# Tuning a nanobody against a Streptomyces aldolase

The target was a putative L-fuculose phosphate aldolase from Streptomyces.

Target sequence: MSGPRPSKEFPLHTAFYQRDAEARAVVHLHSRQATGASCLEPWSDKSALPPLTPYFVMRVGQTPLLPYAPPGDREQAERMRALPFPFRAALLQNHGPVVTGTSVRAAVETVVELEETAALLLALGSSAARLLTAEEARELARRYESPWGD

Starting nanobody, numbered sequentially rather than by an antibody scheme: QVQLQESGGGLVQPGGSLRLSCAASGFTVSTYLMGWFRQAPGKEREFVAASIVDNDVKNYADSVKGRFTISTDNAKNTVYLQMNSLNSGDTAVYYCAASRSQIARRRNPELYDYWGQGTQVTVSS

Modelled complex:
């Protein structure tokens, strides 16, 4: 656990550590753009945010949206723990991101990139936009060992 | 000129199956958000399913999940909706729709740019 005092989201922090033996930090911030994105329909079942840039895929990876729950809800944390695919970041619906990393610096870098991706998504709105294809995203994820797919 | 043409509707018994087709021209279906919507008499048009082939993304309405499957034949530039275990609640006109935006909200019909004319599906014994 790292950063300022632990938040009311202790169960989610515990769930992240239980999922990843290499995790050394969990960060939760009130990132405005990521919070805004958490209010939208998720892009897919595995990621609230689309693969807009290679940096999102490389540095963050797929980011599931967890359905709304009151802060500290143990059922939400258990649902996240049990998700059957890899991720290092999740969006809490109407709330914001929770991110894990092997260090505080790594977790902060992931939060920053997540926020930048959310900002791009919101700025594009409903514009016609080309995304990285599944093949392009999978190739990046394999090369940079980031979570994407199953 | 973009065109969407649905086919495959008809009368089917409860528990039966039907496959709808949506032939597209004027664009490549694999690069677009493709959706299926339906509208029963006196009701709002509702989301059924959507896919983006290039991103390996598929979404379904809760009421059809596990029973309906969206798929695409890229060589024929055609999108399908396989409907299994049909019941009377599935009776509706089914519409194929397409959006140029791969980031648009898939369940919102206002964000789809092109629509077919619809095909009737009727489930009755």
């Amino acid at each position: 656990m790292s950063g300022p005092r632990p938040s009311k989201e202790f169960p989610l922090h515990t769930a992240f550590y239980q999922r990843d033996a290499e995790a050394r930090a969990v960060v939760h911030l009130h990132s405005r753009q990521a919070t805004g994105a958490s209010c939208l329909e998720p892009w897919s079942d595995k990621s609230a945010l689309p693969p807009l840039t290679p940096y999102f895929v490389m540095r963050v990876g797929q980011t599931p949206l967890l359905p709304y729950a009151p802060p500290g809800d143990r059922e939400q944390a258990e649902r996240m723990r049990a998700l059957p695919f890899p991720f290092r970041a999740a969006l809490l619906q109407n709330h914001g991101p929770v991110v894990t990393g092997t260090s505080v610096r790594a977790a902060v870098e992931t939060v920053v990139e997540l926020e930048e991706t959310a900002a791009l998504l919101l700025a594009l709105g409903s514009s016609a936009a080309r995304l990285l294809t599944a093949e392009e995203a999978r190739e990046l994820a394999r090369r940079y060992e980031s979570p994407w797919g199953d | 000129q973009v065109q969407l043409q649905e086919s495959g509707g008809g009368l089917v018994q409860p528990g039966g199956s039907l496959r709808l087709s949506c032939a597209a021209s004027g664009f490549t279906v694999s690069t677009y958000l493709m959706g299926w919507f339906r509208q029963a008499p006196g009701k709002e048009r509702e989301f059924v399913a959507a896919s983006i082939v290039d991103n390996d993304v598929k979404n379904y309405a809760d009421s059809v999940k596990g029973r309906f499957t969206i798929s695409t034949d890229n060589a024929k530039n055609t999108v399908y909706l396989q409907m299994n275990s049909l019941n009377s609640g599935d009776t509706a006109v089914y519409y194929c729709a397409a959006s140029r935006s791969q980031i648009a909200r898939r369940r919102n019909p206002e964000l789809y740019d092109y629509w077919g004319q619809g095909t009737q599906v009727t489930v009755s014994s």

All structures and binding changes described here were computed predictions, not measurements.

## 1. N55D

Introduced into the nanobody's CDR2 loop, N55D gave a far weaker predicted affinity. Asn55 had rested against the target's Trp43 and Leu131 and hydrogen-bonded to the backbone of Leu132; the mutant could not be placed reliably. Aspartate has nearly the same shape but is charged and cannot donate a hydrogen bond, which probably made it a poor fit. The starting design remained the baseline.

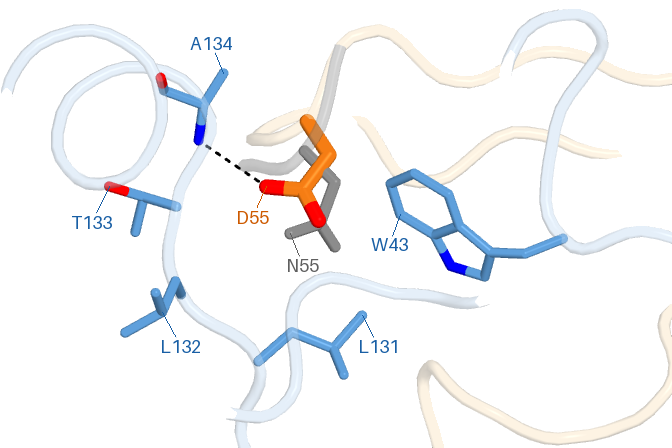
N55D, with the old side chain in gray, the new one in orange, and target residues including Trp43, Leu131 and Leu132 in blue. Only one of the repeated predictions is pictured each time, with dashes for its possible hydrogen bonds; a bond that most other predictions lack is treated as absent in the text.

## 2. I103T

I103T, in CDR3, was a probable wash for predicted binding. Ile103 had nestled among the target's Pro50, Leu121, Leu124, Ala129 and Leu131. The smaller threonine lost Leu124 and Ala129 but kept the rest, suggesting that this hydrophobic patch did not need complete filling. The baseline kept isoleucine.

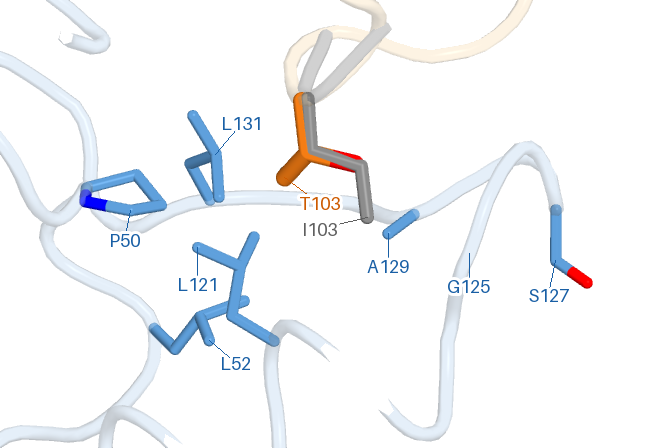
I103T with target residues Pro50, Leu121, Ala129 and Leu131.

## 3. S101Y

Carrying S101Y, the modelled complex appeared less stable than the baseline. Ser101, in CDR3, had hydrogen-bonded to the backbone of target Ser127, and no convincing binding arrangement emerged with tyrosine. Its ring may have been too bulky for so close an approach to the target's main chain.

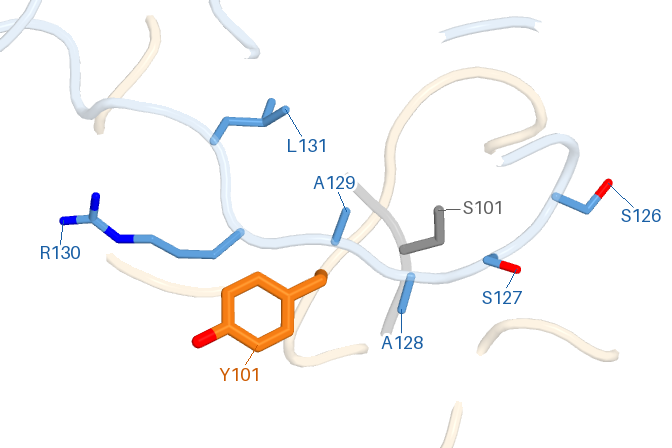
S101Y beside the target stretch from Ser126 to Leu131.

## 4. R107F

For R107F, the prediction was essentially no effect on binding. Phenylalanine at this CDR3 position still touched target Glu41 but could not form arginine's salt bridge. The nanobody's Arg106 paired with Glu41 instead, possibly compensating. The mutation was not kept.

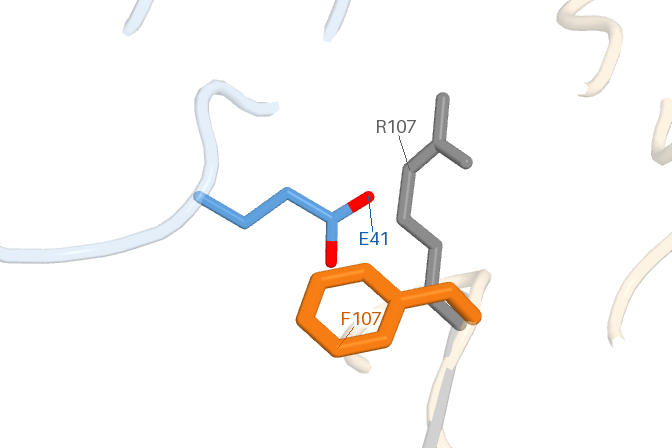
R107F beside target Glu41.

## 5. D54L and Q102W

With D54L and Q102W together, predicted binding worsened. In CDR2, Asp54 had touched target Thr133 and shared a backbone hydrogen bond with Ala134. In CDR3, Gln102 had bonded through its backbone to target Trp43 and through its side chain to the backbone of Leu131. The mutant's placement was uncertain. Tryptophan may have been a poor substitute for the slender amide, but either mutation could have been responsible.

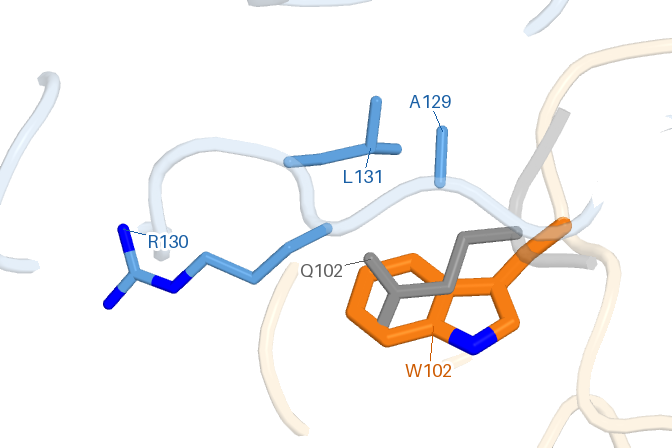
Q102W with target residues Ala129, Arg130 and Leu131.

## 6. S101E and Q102E

Introduced into CDR3, S101E and Q102E severely compromised predicted affinity. Both original side chains had hydrogen-bonded to the target's backbone, at Ser127 and Leu131, and the mutant found no dependable fit. Glutamates cannot donate to backbone carbonyls, and burying adjacent negative charges was probably costly.

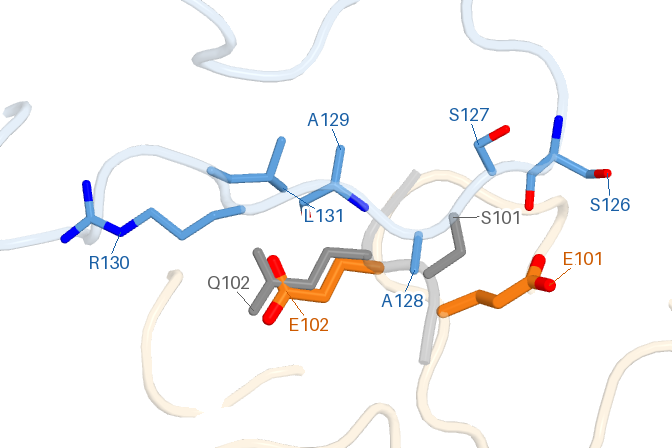
S101E and Q102E along target residues Ser126 to Leu131.

## 7. S101F and R105Y

S101F with R105Y was a large predicted impairment. These CDR3 mutations removed the hydroxyl that bonded to target Ser127 and the arginine that lay against Glu41, leaving no trustworthy model of the interface. Crowding at position 101 would echo S101Y, though the two new rings' effects could not be separated.

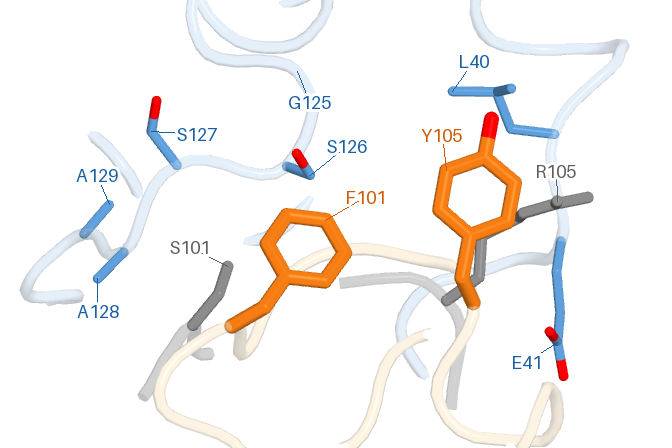
S101F and R105Y with target residues Leu40, Glu41 and Gly125 to Ala129.

## 8. D54G and D56N

Carrying D54G and D56N in CDR2, the modelled complex appeared about as stable as the baseline. Gly54 lost contact with target Thr133 but retained the backbone bond to Ala134, which requires no side chain. Asn56 lacked Asp56's steady contact with Ala134.

Elsewhere, the nanobody's Ile52 settled against target Trp43 and Ser101 bonded to target Ser126, while Gln102 lost its bond to target Leu131. Gains and losses may have cancelled, and neither mutation was retained.

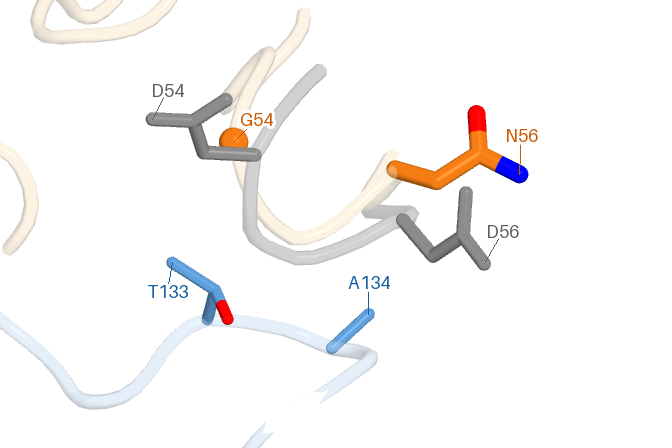
D54G and D56N near target Thr133 and Ala134.

## 9. I52G and S101N

I52G with S101N was strongly unfavorable for predicted binding. Ile52, in CDR2, had only grazed target Trp43, while Ser101 had bonded to target Ser127. The mutant had no well-defined position on the target. Glycine might have loosened CDR2, or even asparagine might have been too large at position 101.

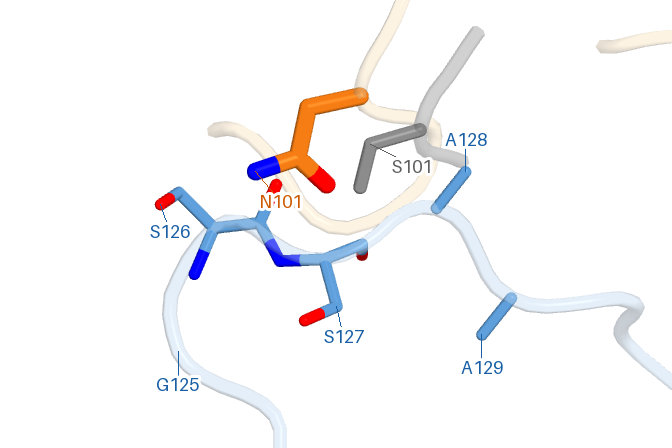
S101N beside target residues Gly125 to Ala129.

## 10. S101T and Q102Y

Next came S101T with Q102Y, and predicted binding fell sharply. Where these CDR3 positions had bonded to the target's backbone at Ser127 and Leu131, no contacts could now be assigned reliably. Threonine keeps a hydroxyl but adds a methyl group, and tyrosine replaces a flexible amide with a ring. Either could have disturbed a close fit.

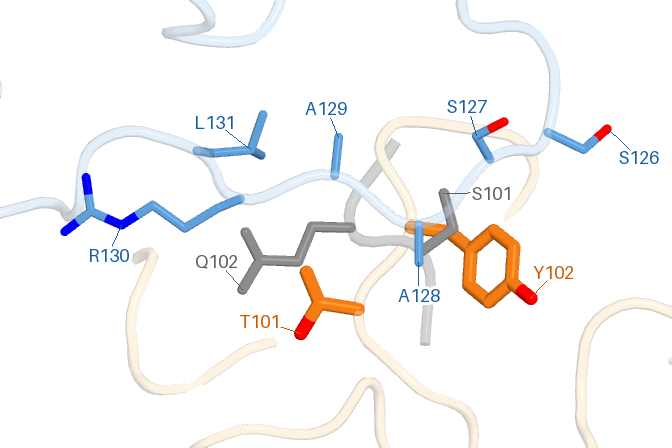
S101T and Q102Y with target residues Ser126 to Leu131.

## 11. R105V

Introduced into CDR3, R105V roughly conserved predicted affinity. Valine leaned on target Glu41 as arginine had, suggesting that the positive charge was dispensable. The nanobody's Ser101 gained a bond to the target backbone at Ser126, while Gln102 lost its own at Leu131. The baseline stayed unchanged.

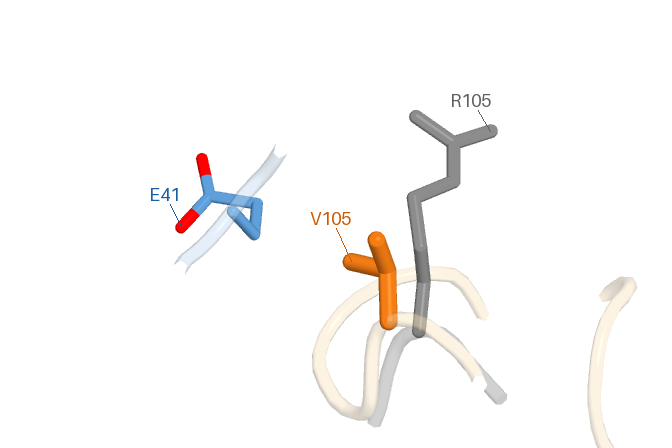
R105V beside target Glu41.

## 12. R105Q

R105Q was a probable improvement in modelled binding. Glutamine kept the contact with target Glu41, reached Leu40 and added a hydrogen bond to the Glu41 backbone. The nanobody's Ser101 also bonded to target Ser126, but that had happened with valine too, without a net benefit. Glutamine's own contacts were therefore the likelier explanation: beside an acidic residue, an amide engaging the backbone can serve better than a positive charge. R105Q joined the baseline.

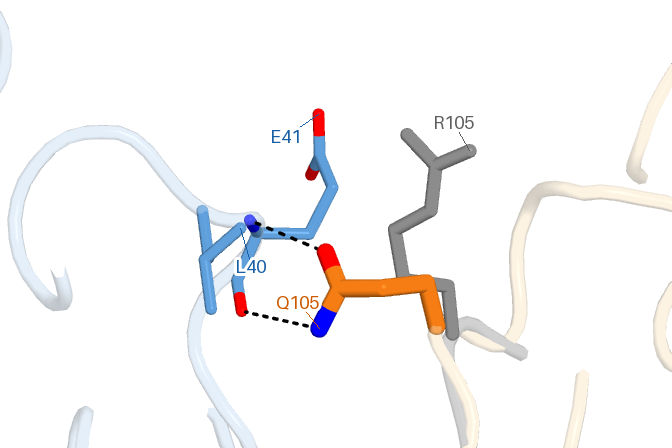
R105Q with target Leu40 and Glu41.

## 13. D54A and R106Q

Carrying D54A and R106Q, the modelled complex appeared more stable than the baseline. In CDR2, Ala54 preserved the backbone bond to target Ala134. In CDR3, Gln106 kept arginine's hydrogen bond to the backbone of target Trp43 but gave up the packing against it.

The nanobody's Asn59 also gained a bond to that backbone, and Ser101 drew against target Ser126. Smaller, neutral side chains may have let the loops settle better, though neither mutation could be credited alone. Both were carried forward.

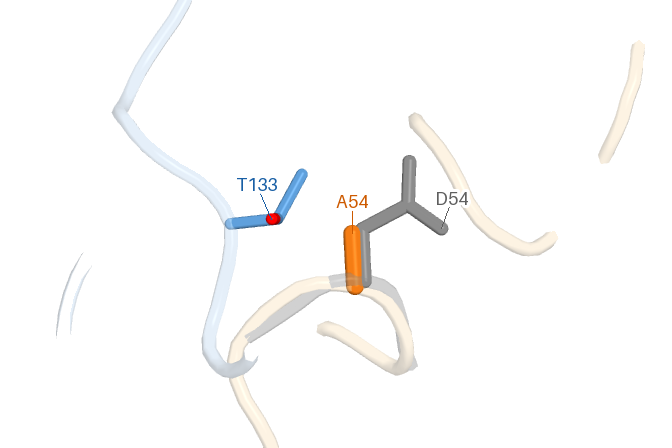
D54A beside target Thr133.

## 14. A54D and Q105R

The reversions A54D and Q105R were predicted to be strongly unfavorable. Asp54 kept the backbone bond to target Ala134, but Arg105 lost glutamine's bond to target Glu41 and only brushed Leu40 and Leu121. The nanobody's Ser101 also lost its packing against target Ser126.

New contacts from Asn55 to target Leu131 and from Ile103 to target Ala129 apparently did not compensate. Only R106Q remained in this mutant, so that mutation alone could not account for the baseline's gains.

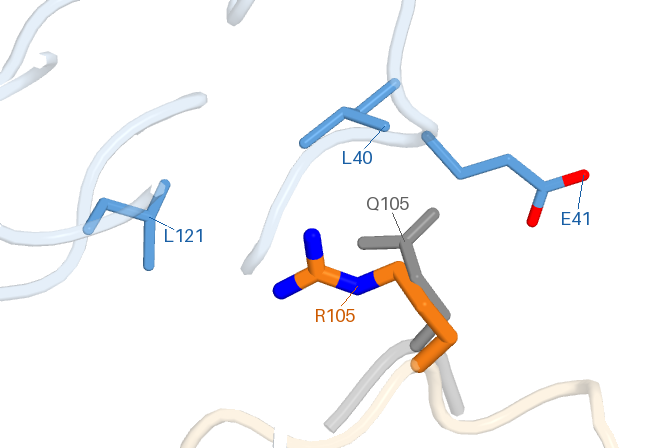
Q105R with target residues Leu40, Glu41 and Leu121.

## 15. V57Y and Q105K

With V57Y and Q105K, predicted binding became much worse. Val57, in CDR2, had sat against target Trp43 and Ser44, while Gln105 had engaged target Leu40 and the Glu41 backbone. No credible complex emerged. Tyrosine may have crowded Trp43, or lysine may have failed to replace the amide's hydrogen bond.

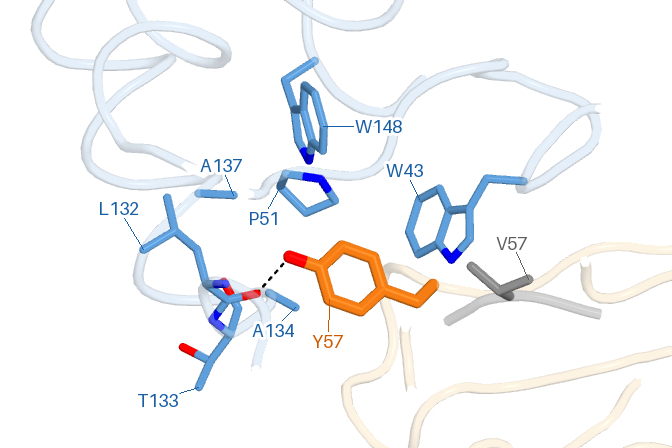
V57Y with target residues including Trp43, Pro51, Leu132 and Trp148.

## 16. D56E and R107Y

Introduced together, D56E and R107Y left predicted affinity about level. Glu56, in CDR2, preserved aspartate's contact with target Ala134 and its salt bridge to Arg138. Tyr107 made no lasting contact, giving up the salt bridge to target Glu41. As with R107F, that arginine seemed replaceable. Neither mutation was adopted.

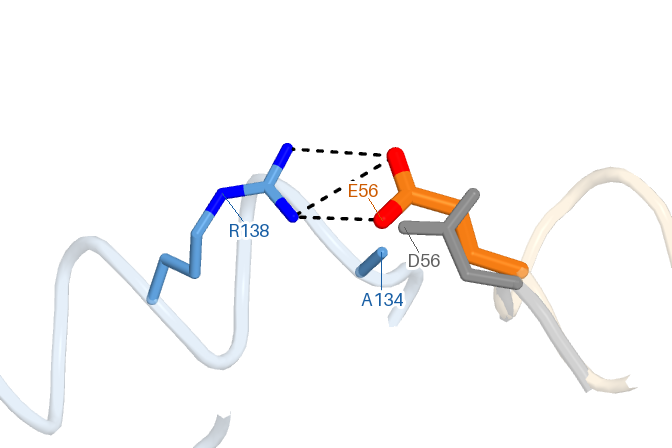
D56E with target Ala134 and Arg138.

## 17. I103Q

I103Q was a probable wash in computed binding. Glutamine stayed against target Leu121, lost Pro50, Leu124 and Leu131, and formed hydrogen bonds to the backbone of Gly125 and Ser127. Polar bonds apparently offset the lost hydrophobic packing. The nanobody's Leu111 also lost contact with target Ser126. The baseline did not change.

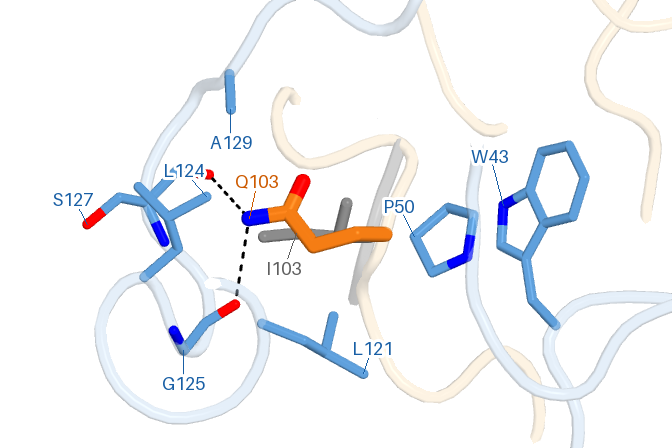
I103Q with target residues including Pro50, Leu121, Gly125 and Ser127.

## 18. I103Q and L111N

Carrying both I103Q and L111N in CDR3, the modelled complex appeared more stable than the baseline. Gln103 again traded target Leu124 and Leu131 for backbone bonds to Gly125 and Ser127, but now kept Pro50 as well as Leu121. Asn111 only skimmed target Ser126, where leucine had rested, while the nanobody's Ala104 met Ser126 and its Arg100 met target Ala128.

Since I103Q alone had been neutral, L111N made the difference in this background, perhaps by letting CDR3 seat more closely. It was never tested alone. Both mutations were kept.

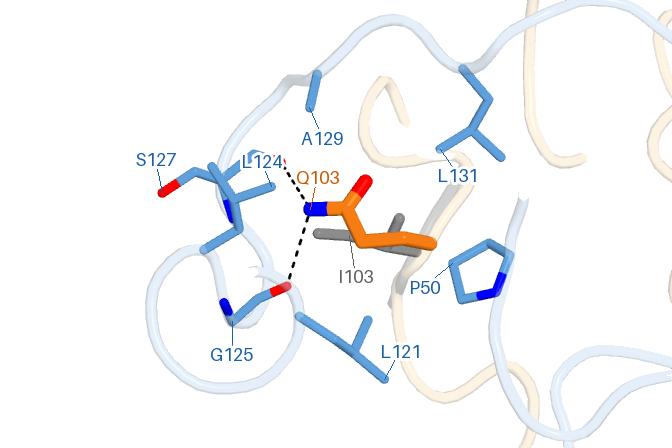
I103Q with target residues including Pro50, Leu121, Gly125, Ser127 and Leu131.

## The final design

The best design combined D54A, I103Q, R105Q, R106Q and L111N. It was predicted to bind far better than the starting nanobody, with a confidently modelled interface.

Final sequence: QVQLQESGGGLVQPGGSLRLSCAASGFTVSTYLMGWFRQAPGKEREFVAASIVANDVKNYADSVKGRFTISTDNAKNTVYLQMNSLNSGDTAVYYCAASRSQQAQQRNPENYDYWGQGTQVTVSS

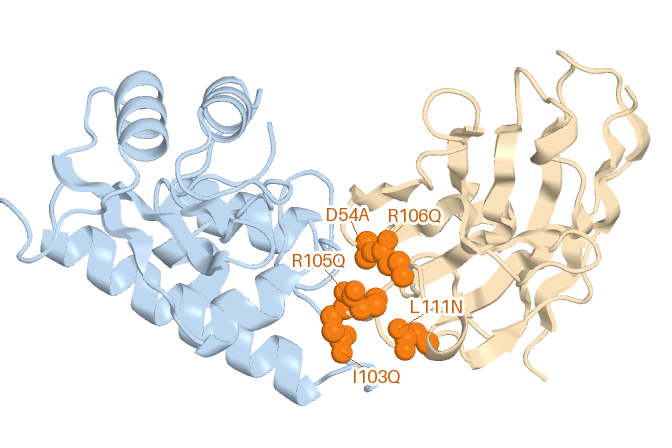
The final complex, with the target in pale blue, the nanobody in pale orange and the side chains that differ from the start as orange spheres.

## What this target wants from a binder

The predictions favored neutral, polar side chains that hydrogen-bond to the backbone of the target's loops. In CDR3, Ser101 bonded to target Ser126 and Ser127, Gln102 to Leu131, Gln103 to Gly125 and Ser127, Gln105 to Glu41, and Gln106 to Trp43. Position 103 also accepted isoleucine or threonine, and glutamine came out ahead only alongside Asn111.

In CDR2, the favored arrangement placed hydrophobic Ile52 and Val57 against target Trp43, with the amides of Asn55 and Asn59 bonding to the target backbone at Leu132 and Trp43. Position 54 bonded through its own backbone, so alanine sufficed. Asp56 and Arg107 formed salt bridges with target Arg138 and Glu41, although position 107 tolerated aromatic replacements.

The predictions argued most directly against aspartate at nanobody position 55 and tyrosine at 101, and preferred glutamine to arginine at 105. Every mutant that altered Ser101 or Gln102 fared worse, as did those with Gly52 or Tyr57. Most of those carried two mutations, so they are changes to avoid without being individually proven culprits.